# Nanobody variants against a Bacteroidota nucleotidyltransferase

The target is a polymerase beta nucleotidyltransferase domain-containing protein from Bacteroidota.

Target sequence: MISQIRDHSEEIKMICKDHFVSKLFLFGSAVNGVFKPESDLDFAVLFSEKLTPLEHGEAFFSLQNALEKLFGRKVDLISYRVVKNPIFKEELDKTKITLYAA

Starting nanobody, numbered sequentially along the chain: EVQLLESGGGEVQPGGSLRLSCAASGFTFAIYEMSWYRQAPGKQREWVSTIVTPKRTYYAESVKGRFTISRDNAKNTLYLQMSSLRAEDTAVYYCARIRSEDDDSDDDDNYVWGQGTLVTVKP

The two are predicted to dock like this:
């Protein structure tokens, strides 16, 4: 699964540039779990520090939609700056891989 | 301006149930993890539950199996379904969102809090 996602690296780069992305991570079952044809893709995104709250919301949903269209499946998108729960952070940090960095 | 308004508190007998709601406004609710905290008289505020996505929910051991956190992103509302209530669940319950890094405040608190809603479980 990871290699299939990396095959889209140029499209991911263009999408990230269009959405104010500083870093994009893949995590969860696509990295270290049982990944089924119906499984969601789990991404975490770090947006530019320059985004206003409105821009943050618009970029989030637009990015989610763009990734869903690219990969043809549901995307579970997490905005990295707004996550604090230590249990979830451990899961994220254990599995995350960087797909894009500005 | 970010606002969180809790409701649904009240008096209930042991073993009873209540559903708390938190109406959110002033931010894009769906992208934030949301939490419930509670504070009993004379005690520190303690974490109860967090929802990151509909499928990623987390609970303190003291409430696991009895409380269910959920959200309706279309209504900008966070919920806490409480069941099998016990006297030790008596507290003011607070809805919480992580404070944005763009909120350059001298406040040491990393959360934006609601006003709270009181839950009283009669002895």
């Amino acid at each position: 699964m990871i290699s299939q996602i990396r095959d889209h690296s140029e499209e991911i780069k263009m999408i990230c540039k269009d959405h104010f992305v500083s870093k994009l991570f893949l995590f969860g079952s696509a990295v270290n779990g049982v990944f089924k044809p119906e499984s969601d893709l789990d991404f975490a995104v770090l947006f530019s520090e320059k985004l206003t709250p409105l821009e943050h919301g618009e970029a989030f949903f637009s990015l989610q939609n763009a990734l869903e269209k690219l990969f043809g499946r549901k995307v579970d998108l997490i905005s990295y700056r707004v996550v604090k729960n230590p249990i979830f952070k451990e899961e994220l940090d254990k599995t995350k891989i960087t797909l894009y960095a500005a | 301006e970010v606002q969180l308004l809790e409701s649904g508190g009240g008096e209930v007998q042991p073993g009873g149930s209540l559903r708390l709601s938190c109406a959110a406004s002033g931010f894009t609710f769906a992208i934030y993890e949301m939490s419930w905290y509670r504070q009993a008289p004379g005690k520190q505020r303690e974490w109860v539950s967090t929802i990151v996505t509909p499928k990623r929910t987390y609970y303190a051991e003291s409430v696991k199996g009895r409380f269910t956190i959920s959200r309706d992103n279309a209504k900008n509302t966070l919920y806490l379904q409480m069941s099998s209530l016990r006297a030790e669940d008596t507290a003011v319950y607070y809805c919480a969102r992580i404070r944005s890094e763009d909120d350059d405040s001298d406040d040491d608190d990393n959360y934006v809090w609601g006003q709270g809603t009181l839950v009283t479980v009669k002895p």

The structures and binding effects described here, however plausible, are computed rather than measured.

## 1. Arg56

What happens with glutamate in place of Arg56, in the nanobody's CDR2?

Result: Predicted affinity falls sharply, and the starting design remains the parent. Arg56 lies against the target's Phe27 and Phe88 and forms salt bridges with its Asp42, Asp76 and Glu91. With glutamate, the model finds no reliable way to dock the nanobody, probably because the new negative charge is repelled by this acidic patch.

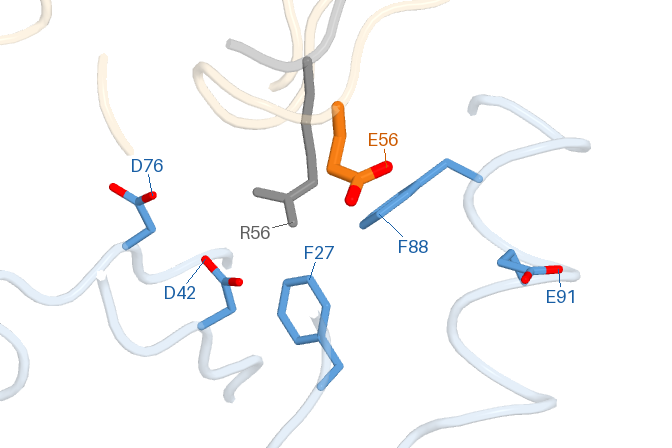
Glutamate (orange) in place of Arg56 (gray), with target Phe27, Asp42, Asp76, Phe88 and Glu91 in blue. Dashes in these pictures mark polar contacts in a single prediction; some don't hold up in repeat predictions, and the text doesn't count them.

## 2. Arg99 and Glu101

How does CDR3 respond to isoleucine in place of Arg99 and methionine in place of Glu101?

Result: The predicted effect is positive, and this variant becomes the parent. Position 99 has no lasting contact before or after, and position 101 only grazes target Arg81 in either form. Elsewhere, the nanobody's Glu33 gains a backbone-to-backbone hydrogen bond with target Val82, and its Val52 meets target Val83. The benefit may therefore be indirect, and it cannot be assigned to either mutation alone.

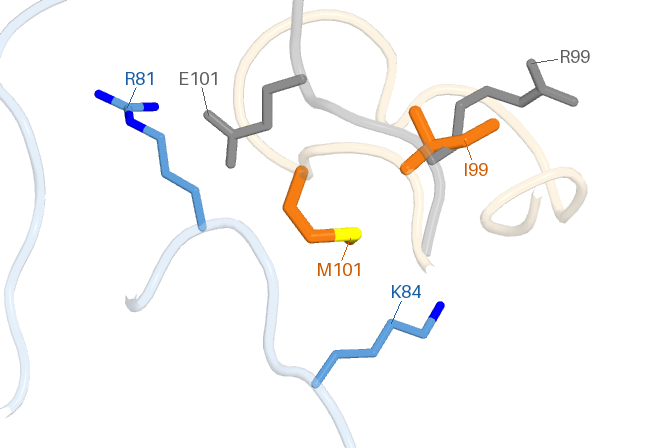
Isoleucine in place of Arg99 and methionine in place of Glu101, with target Arg81 and Lys84 and the old nanobody laid onto the new pose.

## 3. Glu33 and Asp102

What follows from glutamine in place of Glu33 in CDR1 and glutamate in place of Asp102 in CDR3?

Result: The variant is far less likely to bind, by the model, and is dropped. It has no dependable bound position. In the parent, Glu33 rests along target Val83, Lys84 and Asn85 and hydrogen-bonds to the backbone there, while Asp102 has no regular partner. Suspicion thus falls on position 33, where glutamine trades a charged oxygen, well suited to backbone NH groups, for a hydrogen-bond donor.

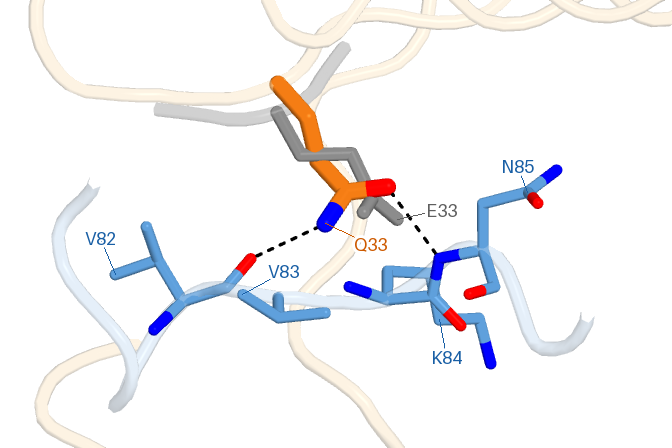
Glutamine in place of Glu33, with target Val82, Val83, Lys84 and Asn85.

## 4. Arg56

What does tyrosine in place of Arg56 do?

Result: Predicted affinity is about the same, so the parent stays. Tyrosine keeps the packing against target Phe27 and Phe88 and offers a hydrogen bond to Asp42 instead of arginine's salt bridges. The nanobody's neighbouring Lys55 switches its salt bridge from target Asp40 to Asp42. Together, these contacts appear to make up for the missing charge.

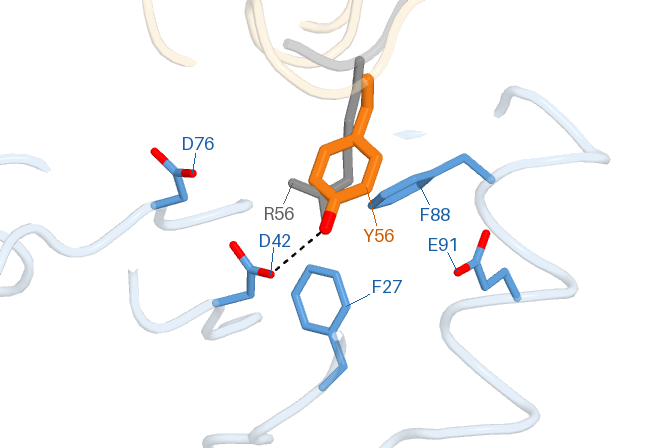
Tyrosine in place of Arg56, with target Phe27, Asp42, Asp76, Phe88 and Glu91.

## 5. Tyr32 and Val52

How does the nanobody fare with asparagine in place of Tyr32 in CDR1 and glutamate in place of Val52 in CDR2?

Result: The predicted effect is strongly negative, and neither mutation is kept. The parent's Tyr32 covers target Val82, and its Val52 sits against target Val83 and Phe88. The variant yields no convincing complex. Both mutations bring polar groups to nonpolar surfaces, and burying a charge at position 52 could be especially costly.

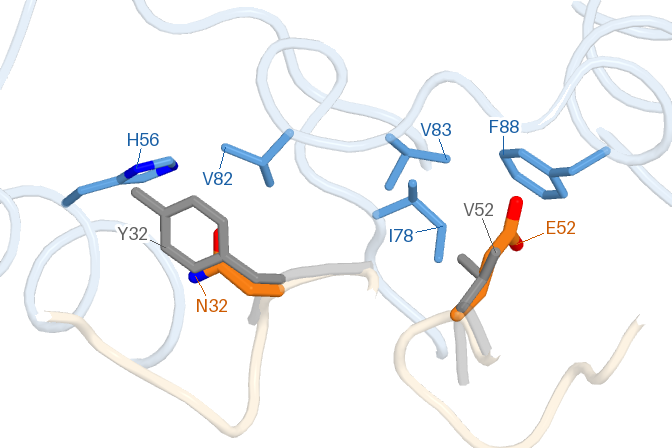
Asparagine in place of Tyr32 and glutamate in place of Val52, laid onto the parent's pose beside target Ile78, Val82, Val83 and Phe88.

## 6. Ile98 and Tyr111

What about arginine in place of Ile98 and tryptophan in place of Tyr111, both in CDR3?

Result: Predicted affinity is much lower, and the parent stands. Ile98 spans target Val82, Val83 and Lys84, whereas arginine touches only Lys84 and sets a positive charge beside it. Tryptophan loses Tyr111's faint contact with that lysine. Other contacts shift too, and the nanobody's Glu33 loses its backbone bond to target Val82. Repulsion and poorer packing at position 98 are plausible causes.

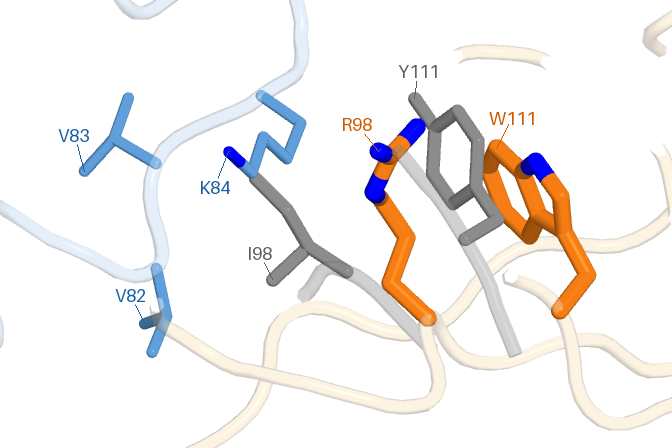
Arginine in place of Ile98 and tryptophan in place of Tyr111, with target Val82, Val83 and Lys84.

## 7. Tyr58

What is the effect of phenylalanine in place of Tyr58 in CDR2?

Result: Predicted affinity falls, so tyrosine stays. Either ring lies against target Asn85, Ile87 and Phe88, and the only contact lost is between the nanobody's Val52 and target Val83. The tyrosine hydroxyl seems to matter, but the contacts do not show why.

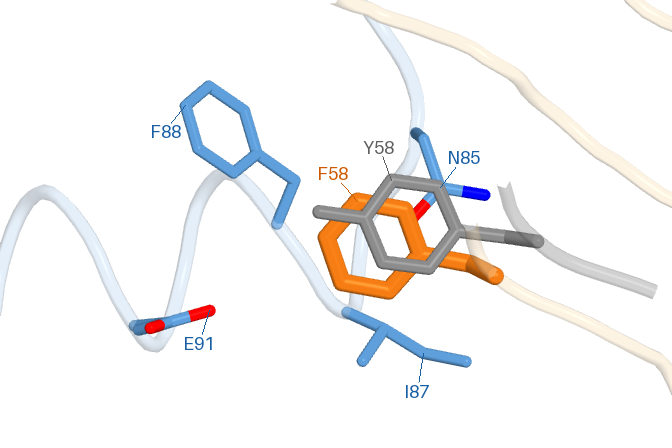
Phenylalanine in place of Tyr58, with target Asn85, Ile87, Phe88 and Glu91.

## 8. Thr28 and Asp102

What comes of asparagine in place of both Thr28 in CDR1 and Asp102 in CDR3?

Result: By the model, this variant is less likely to bind, and it is set aside. Thr28 fits against target Gly57 and Phe61, which asparagine merely brushes. The new Asn102 gains packing and a hydrogen bond with target Arg81, but the nanobody's Glu33 loses its bond to target Val82, and its Val52 leaves target Val83. The losses apparently outweigh the gain.

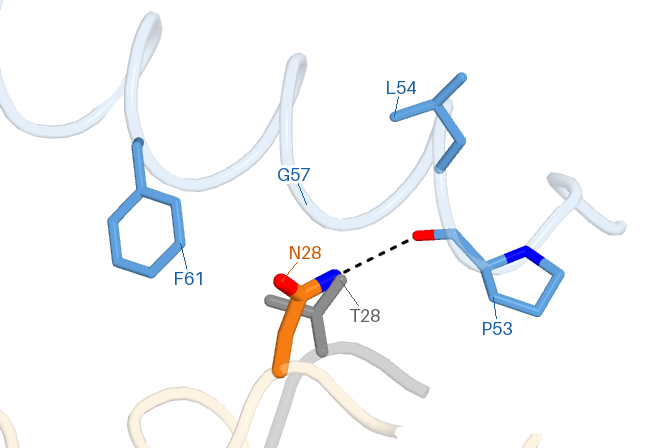
Asparagine in place of Thr28, with target Pro53, Leu54, Gly57 and Phe61.

## 9. Glu33 and Arg56

How do asparagine in place of Glu33 and threonine in place of Arg56 work out together?

Result: Predicted affinity falls steeply, and the parent is retained. The model cannot place this variant with any certainty. Both new side chains are shorter and uncharged, so Asn33 may not reach the target backbone at Lys84 and Asn85, and Thr56 may fall short of the target's phenylalanines and acidic patch. Either could account for the outcome.

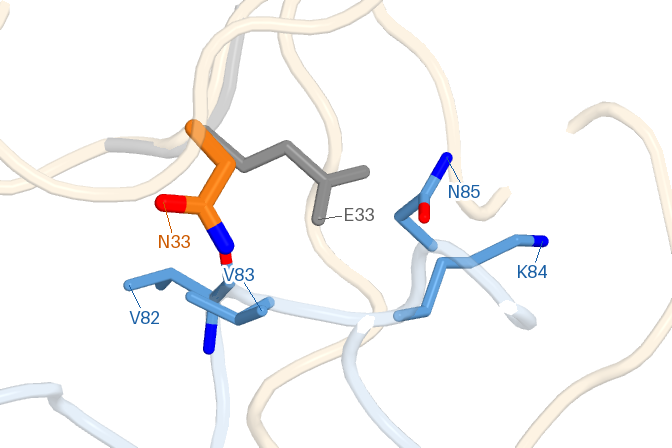
Asparagine in place of Glu33, laid onto the parent's pose beside target Val82, Val83, Lys84 and Asn85.

## 10. Thr50 and Val52

What happens in CDR2 with histidine in place of Thr50 and methionine in place of Val52?

Result: The pair has a large negative predicted effect and is discarded. In the parent, Thr50 touches target Asn85, and Val52 nestles against target Val83 and Phe88. No trustworthy arrangement emerges for the variant. Both replacements are larger than the compact, branched originals, which suggests crowding.

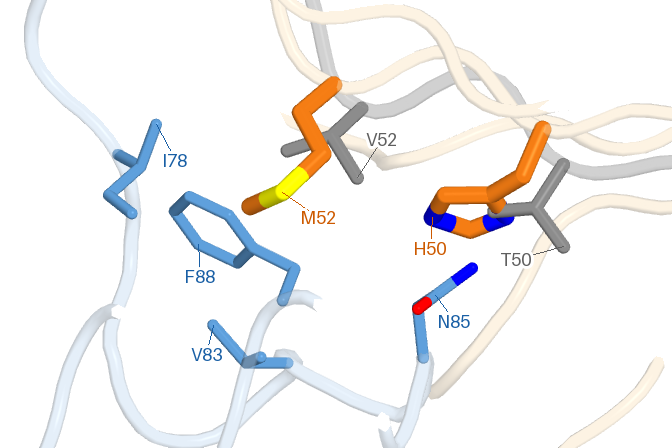
Histidine in place of Thr50 and methionine in place of Val52, with target Ile78, Val83, Asn85 and Phe88.

## 11. Tyr32 and Arg56

What if phenylalanine in place of Tyr32 accompanies tyrosine in place of Arg56?

Result: Predicted affinity is lower, leaving the parent unchanged. Phe32 still covers target Val82. Tyr56 meets target Phe27 and Phe88 but has no polar bond to replace the salt bridges. The nanobody's Ile31, Glu33 and Val52 also lose contact with target Phe61, Val82 and Val83, respectively. Since Tyr56 alone is about neutral, the cost probably comes from the missing hydroxyl at position 32 or from the combination.

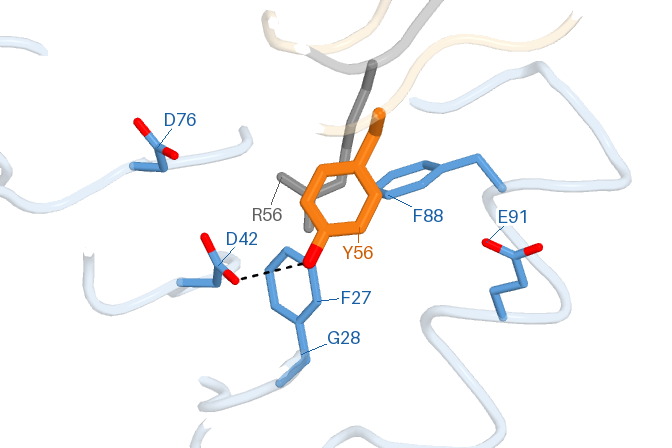
Tyrosine in place of Arg56, with target Phe27, Gly28, Asp42, Asp76, Phe88 and Glu91.

## 12. Val52 and Ser105

What about isoleucine in place of Val52 in CDR2 and glycine in place of Ser105 in CDR3?

Result: Predicted affinity rises, and both mutations pass into the new parent. Isoleucine keeps valine's contacts with target Val83 and Phe88 and, in this model, also reaches Ile78. Position 105 has no consistent target contact either way. An extra carbon on a branched side chain may fill the hydrophobic site better, though glycine could also contribute by changing how CDR3 bends.

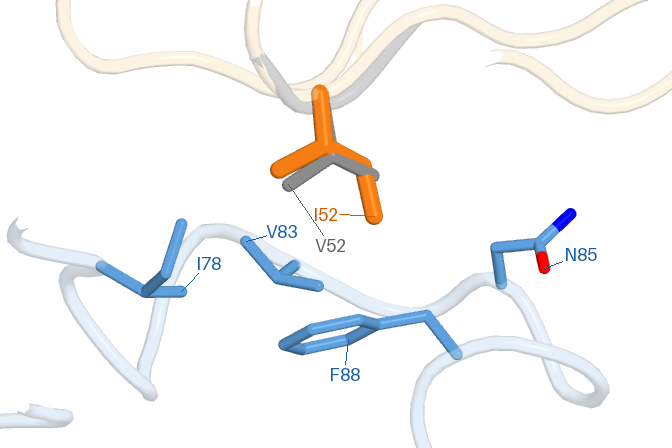
Isoleucine in place of Val52, with target Ile78, Val83, Asn85 and Phe88.

## 13. Arg56 and Ile98

How does tyrosine in place of Arg56 combine with leucine in place of Ile98?

Result: The predicted effect is negative, and the variant is not kept. Tyr56 behaves much as it does alone, touching target Phe27 and Phe88 and hydrogen-bonding to Asp42. Leu98, however, loses isoleucine's hold on target Val82, Val83 and Lys84. That is the likelier cause, and a new salt bridge from the nanobody's Asp107 to target Lys84 does not seem to compensate.

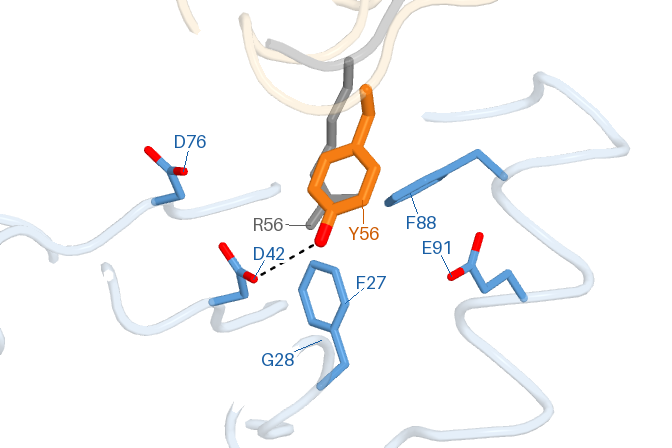
Tyrosine in place of Arg56, shown among target Phe27, Asp42, Asp76, Phe88 and Glu91.

## 14. Ser100

What does aspartate in place of Ser100 do in CDR3?

Result: The variant is more likely to bind, by the model, and takes over as parent. Serine only skims target Arg81 and Val82, while aspartate settles against Val82. Nearby, the nanobody's Met101 and Asp103 gain backbone hydrogen bonds to target Arg81 and Glu49, respectively. The mutation may seat the loop better, enough to offset bringing Asp103 near the like charge of Glu49.

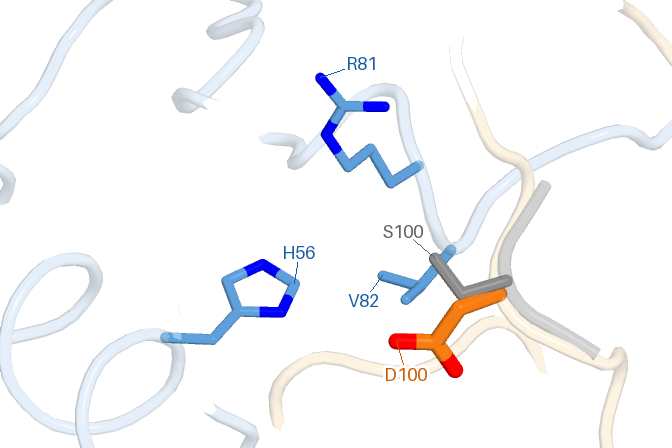
Aspartate in place of Ser100, with target His56, Arg81 and Val82.

## 15. Ile52

What is the effect of tyrosine in place of Ile52?

Result: Predicted affinity is far lower, so isoleucine stays. Tyrosine keeps the contacts with target Val83 and Phe88, adds Asn85, and hydrogen-bonds to the backbone of Lys84 and Asn85. The nanobody's Glu33 uses that same stretch, and it loses its bond to target Val82 and its packing on Val83 and Asn85. The large ring seems to win its contacts at Glu33's expense.

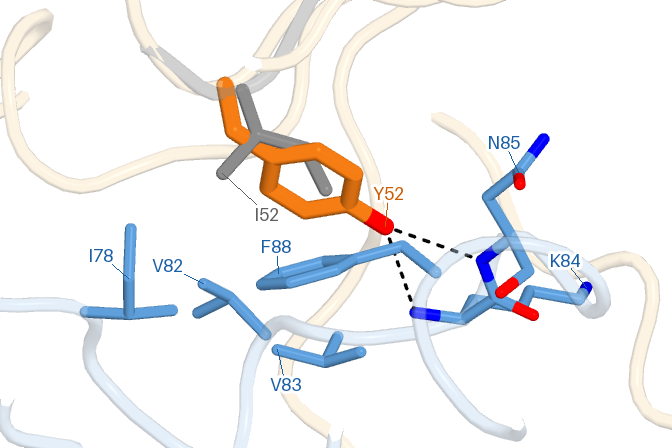
Tyrosine in place of Ile52, with target Ile78, Val82, Val83, Lys84, Asn85 and Phe88.

## 16. Arg56 and Tyr58

What follows from tyrosine in place of Arg56 and arginine in place of Tyr58?

Result: The swap makes the nanobody much less likely to bind, by the model, and is not adopted. No well-defined complex is found. In the parent, Tyr58 lies over target Asn85, Ile87 and Phe88, a largely nonpolar surface that may suit a flexible, charged arginine poorly. The tolerance for Tyr56 in an earlier parent also points toward position 58.

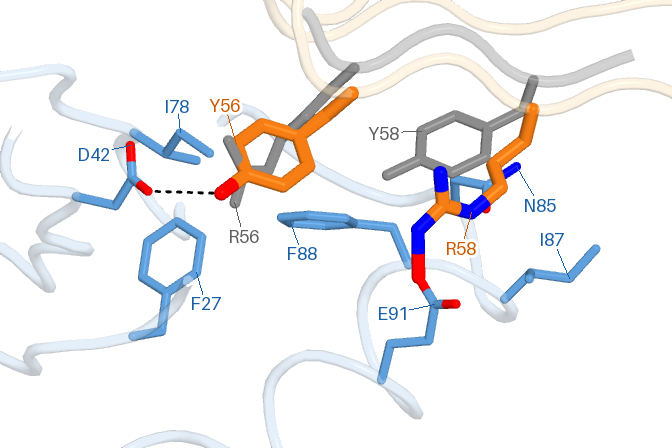
Tyrosine in place of Arg56 and arginine in place of Tyr58, with target Phe27, Asp42, Asn85, Ile87, Phe88 and Glu91.

## 17. Ile31 and Asp108

How does the nanobody fare with valine in place of Ile31 in CDR1 and proline in place of Asp108 in CDR3?

Result: Predicted affinity falls, and the parent is kept. Ile31 reaches target His56, Phe60 and Phe61, but the shorter valine misses Phe61. Position 108 remains at the fringe of target Lys84, yet the nanobody's Ile98 loses target Val83 and its Asp103 lets go of target Glu49. Thinner packing in CDR1 and a proline-induced shift in CDR3 could both contribute.

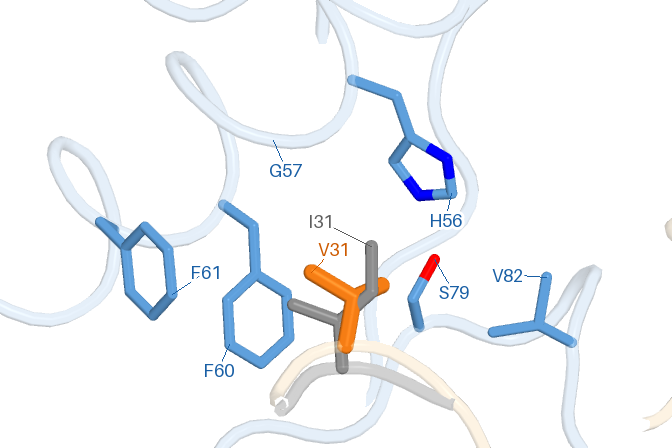
Valine in place of Ile31, with target His56, Gly57, Phe60 and Phe61.

## 18. Thr53 and Arg56

What comes of asparagine in place of Thr53 and histidine in place of Arg56, both in CDR2?

Result: Predicted affinity is essentially unchanged, and the parent stays. Position 53 hardly meets the target in either form. Histidine keeps only target Phe88 among arginine's partners, while the nanobody's Lys55 gains a salt bridge with target Asp76. As in variant 4, this lysine may cover for some of the lost charge pairing.

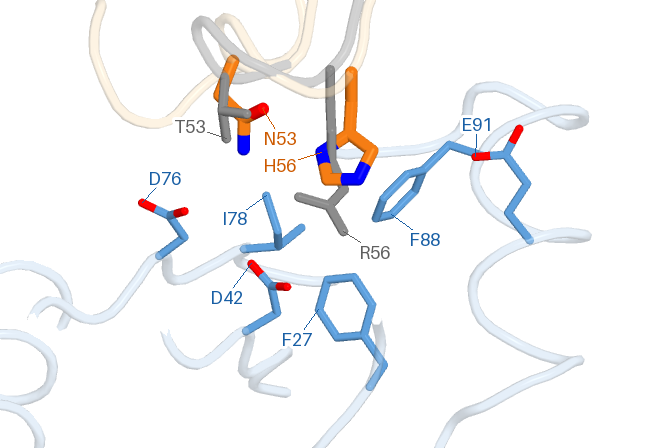
Asparagine in place of Thr53 and histidine in place of Arg56, with target Phe27, Asp42, Asp76, Ile78, Phe88 and Glu91.

## Which design comes out best?

Variant 14 does, with far higher predicted affinity than the starting nanobody and a confidently modelled interface. It carries isoleucine in place of both Val52 and Arg99, aspartate in place of Ser100, methionine in place of Glu101 and glycine in place of Ser105.

Final sequence: EVQLLESGGGEVQPGGSLRLSCAASGFTFAIYEMSWYRQAPGKQREWVSTIITPKRTYYAESVKGRFTISRDNAKNTLYLQMSSLRAEDTAVYYCARIIDMDDDGDDDDNYVWGQGTLVTVKP

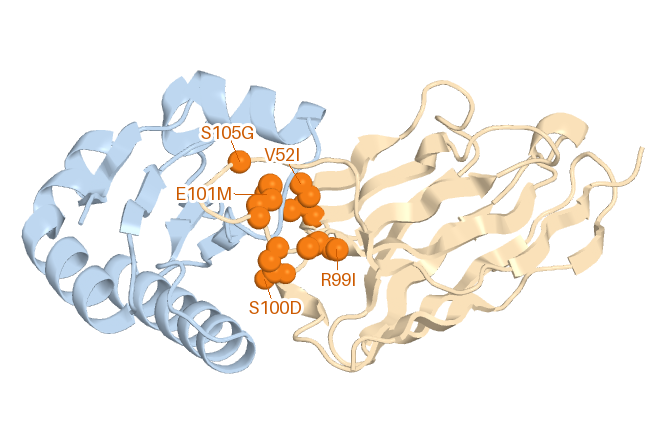
The whole final complex, with the target pale blue, the nanobody pale orange and the side chains that differ from the start as orange spheres.

## What does this target want from a binder?

The predictions favor a close fit along the target loop from Val82 to Asn85. On the nanobody, that means glutamate at position 33 to bond with the loop's backbone, and isoleucine at 98 and tyrosine at 32 to pack beside it. Aspartate at 100 is also favored, apparently because it helps CDR3 reach target Arg81 and Glu49.

Around target Phe88, the models prefer a compact, branched hydrophobic residue at nanobody position 52 and tyrosine at 58, with threonine retained at 50. Against the target helix bearing Phe60 and Phe61, they favor keeping the nanobody's Thr28 and Ile31. Its Lys55 and Arg56 complement the target's acidic patch, although tyrosine at 56 does about as well, as does histidine when paired with Asn53.

The predictions argue against a negative charge at position 56, a bulky ring at 52 and loss of the hydroxyl at 58. With less certainty, because these mutations come in pairs, they also disfavor an amide at 33, a charge at 52, and arginine at 58 or 98. Added hydrogen bonds or salt bridges bring no net predicted gain in the variants that loosen the fit along the target's Val82 to Asn85 loop.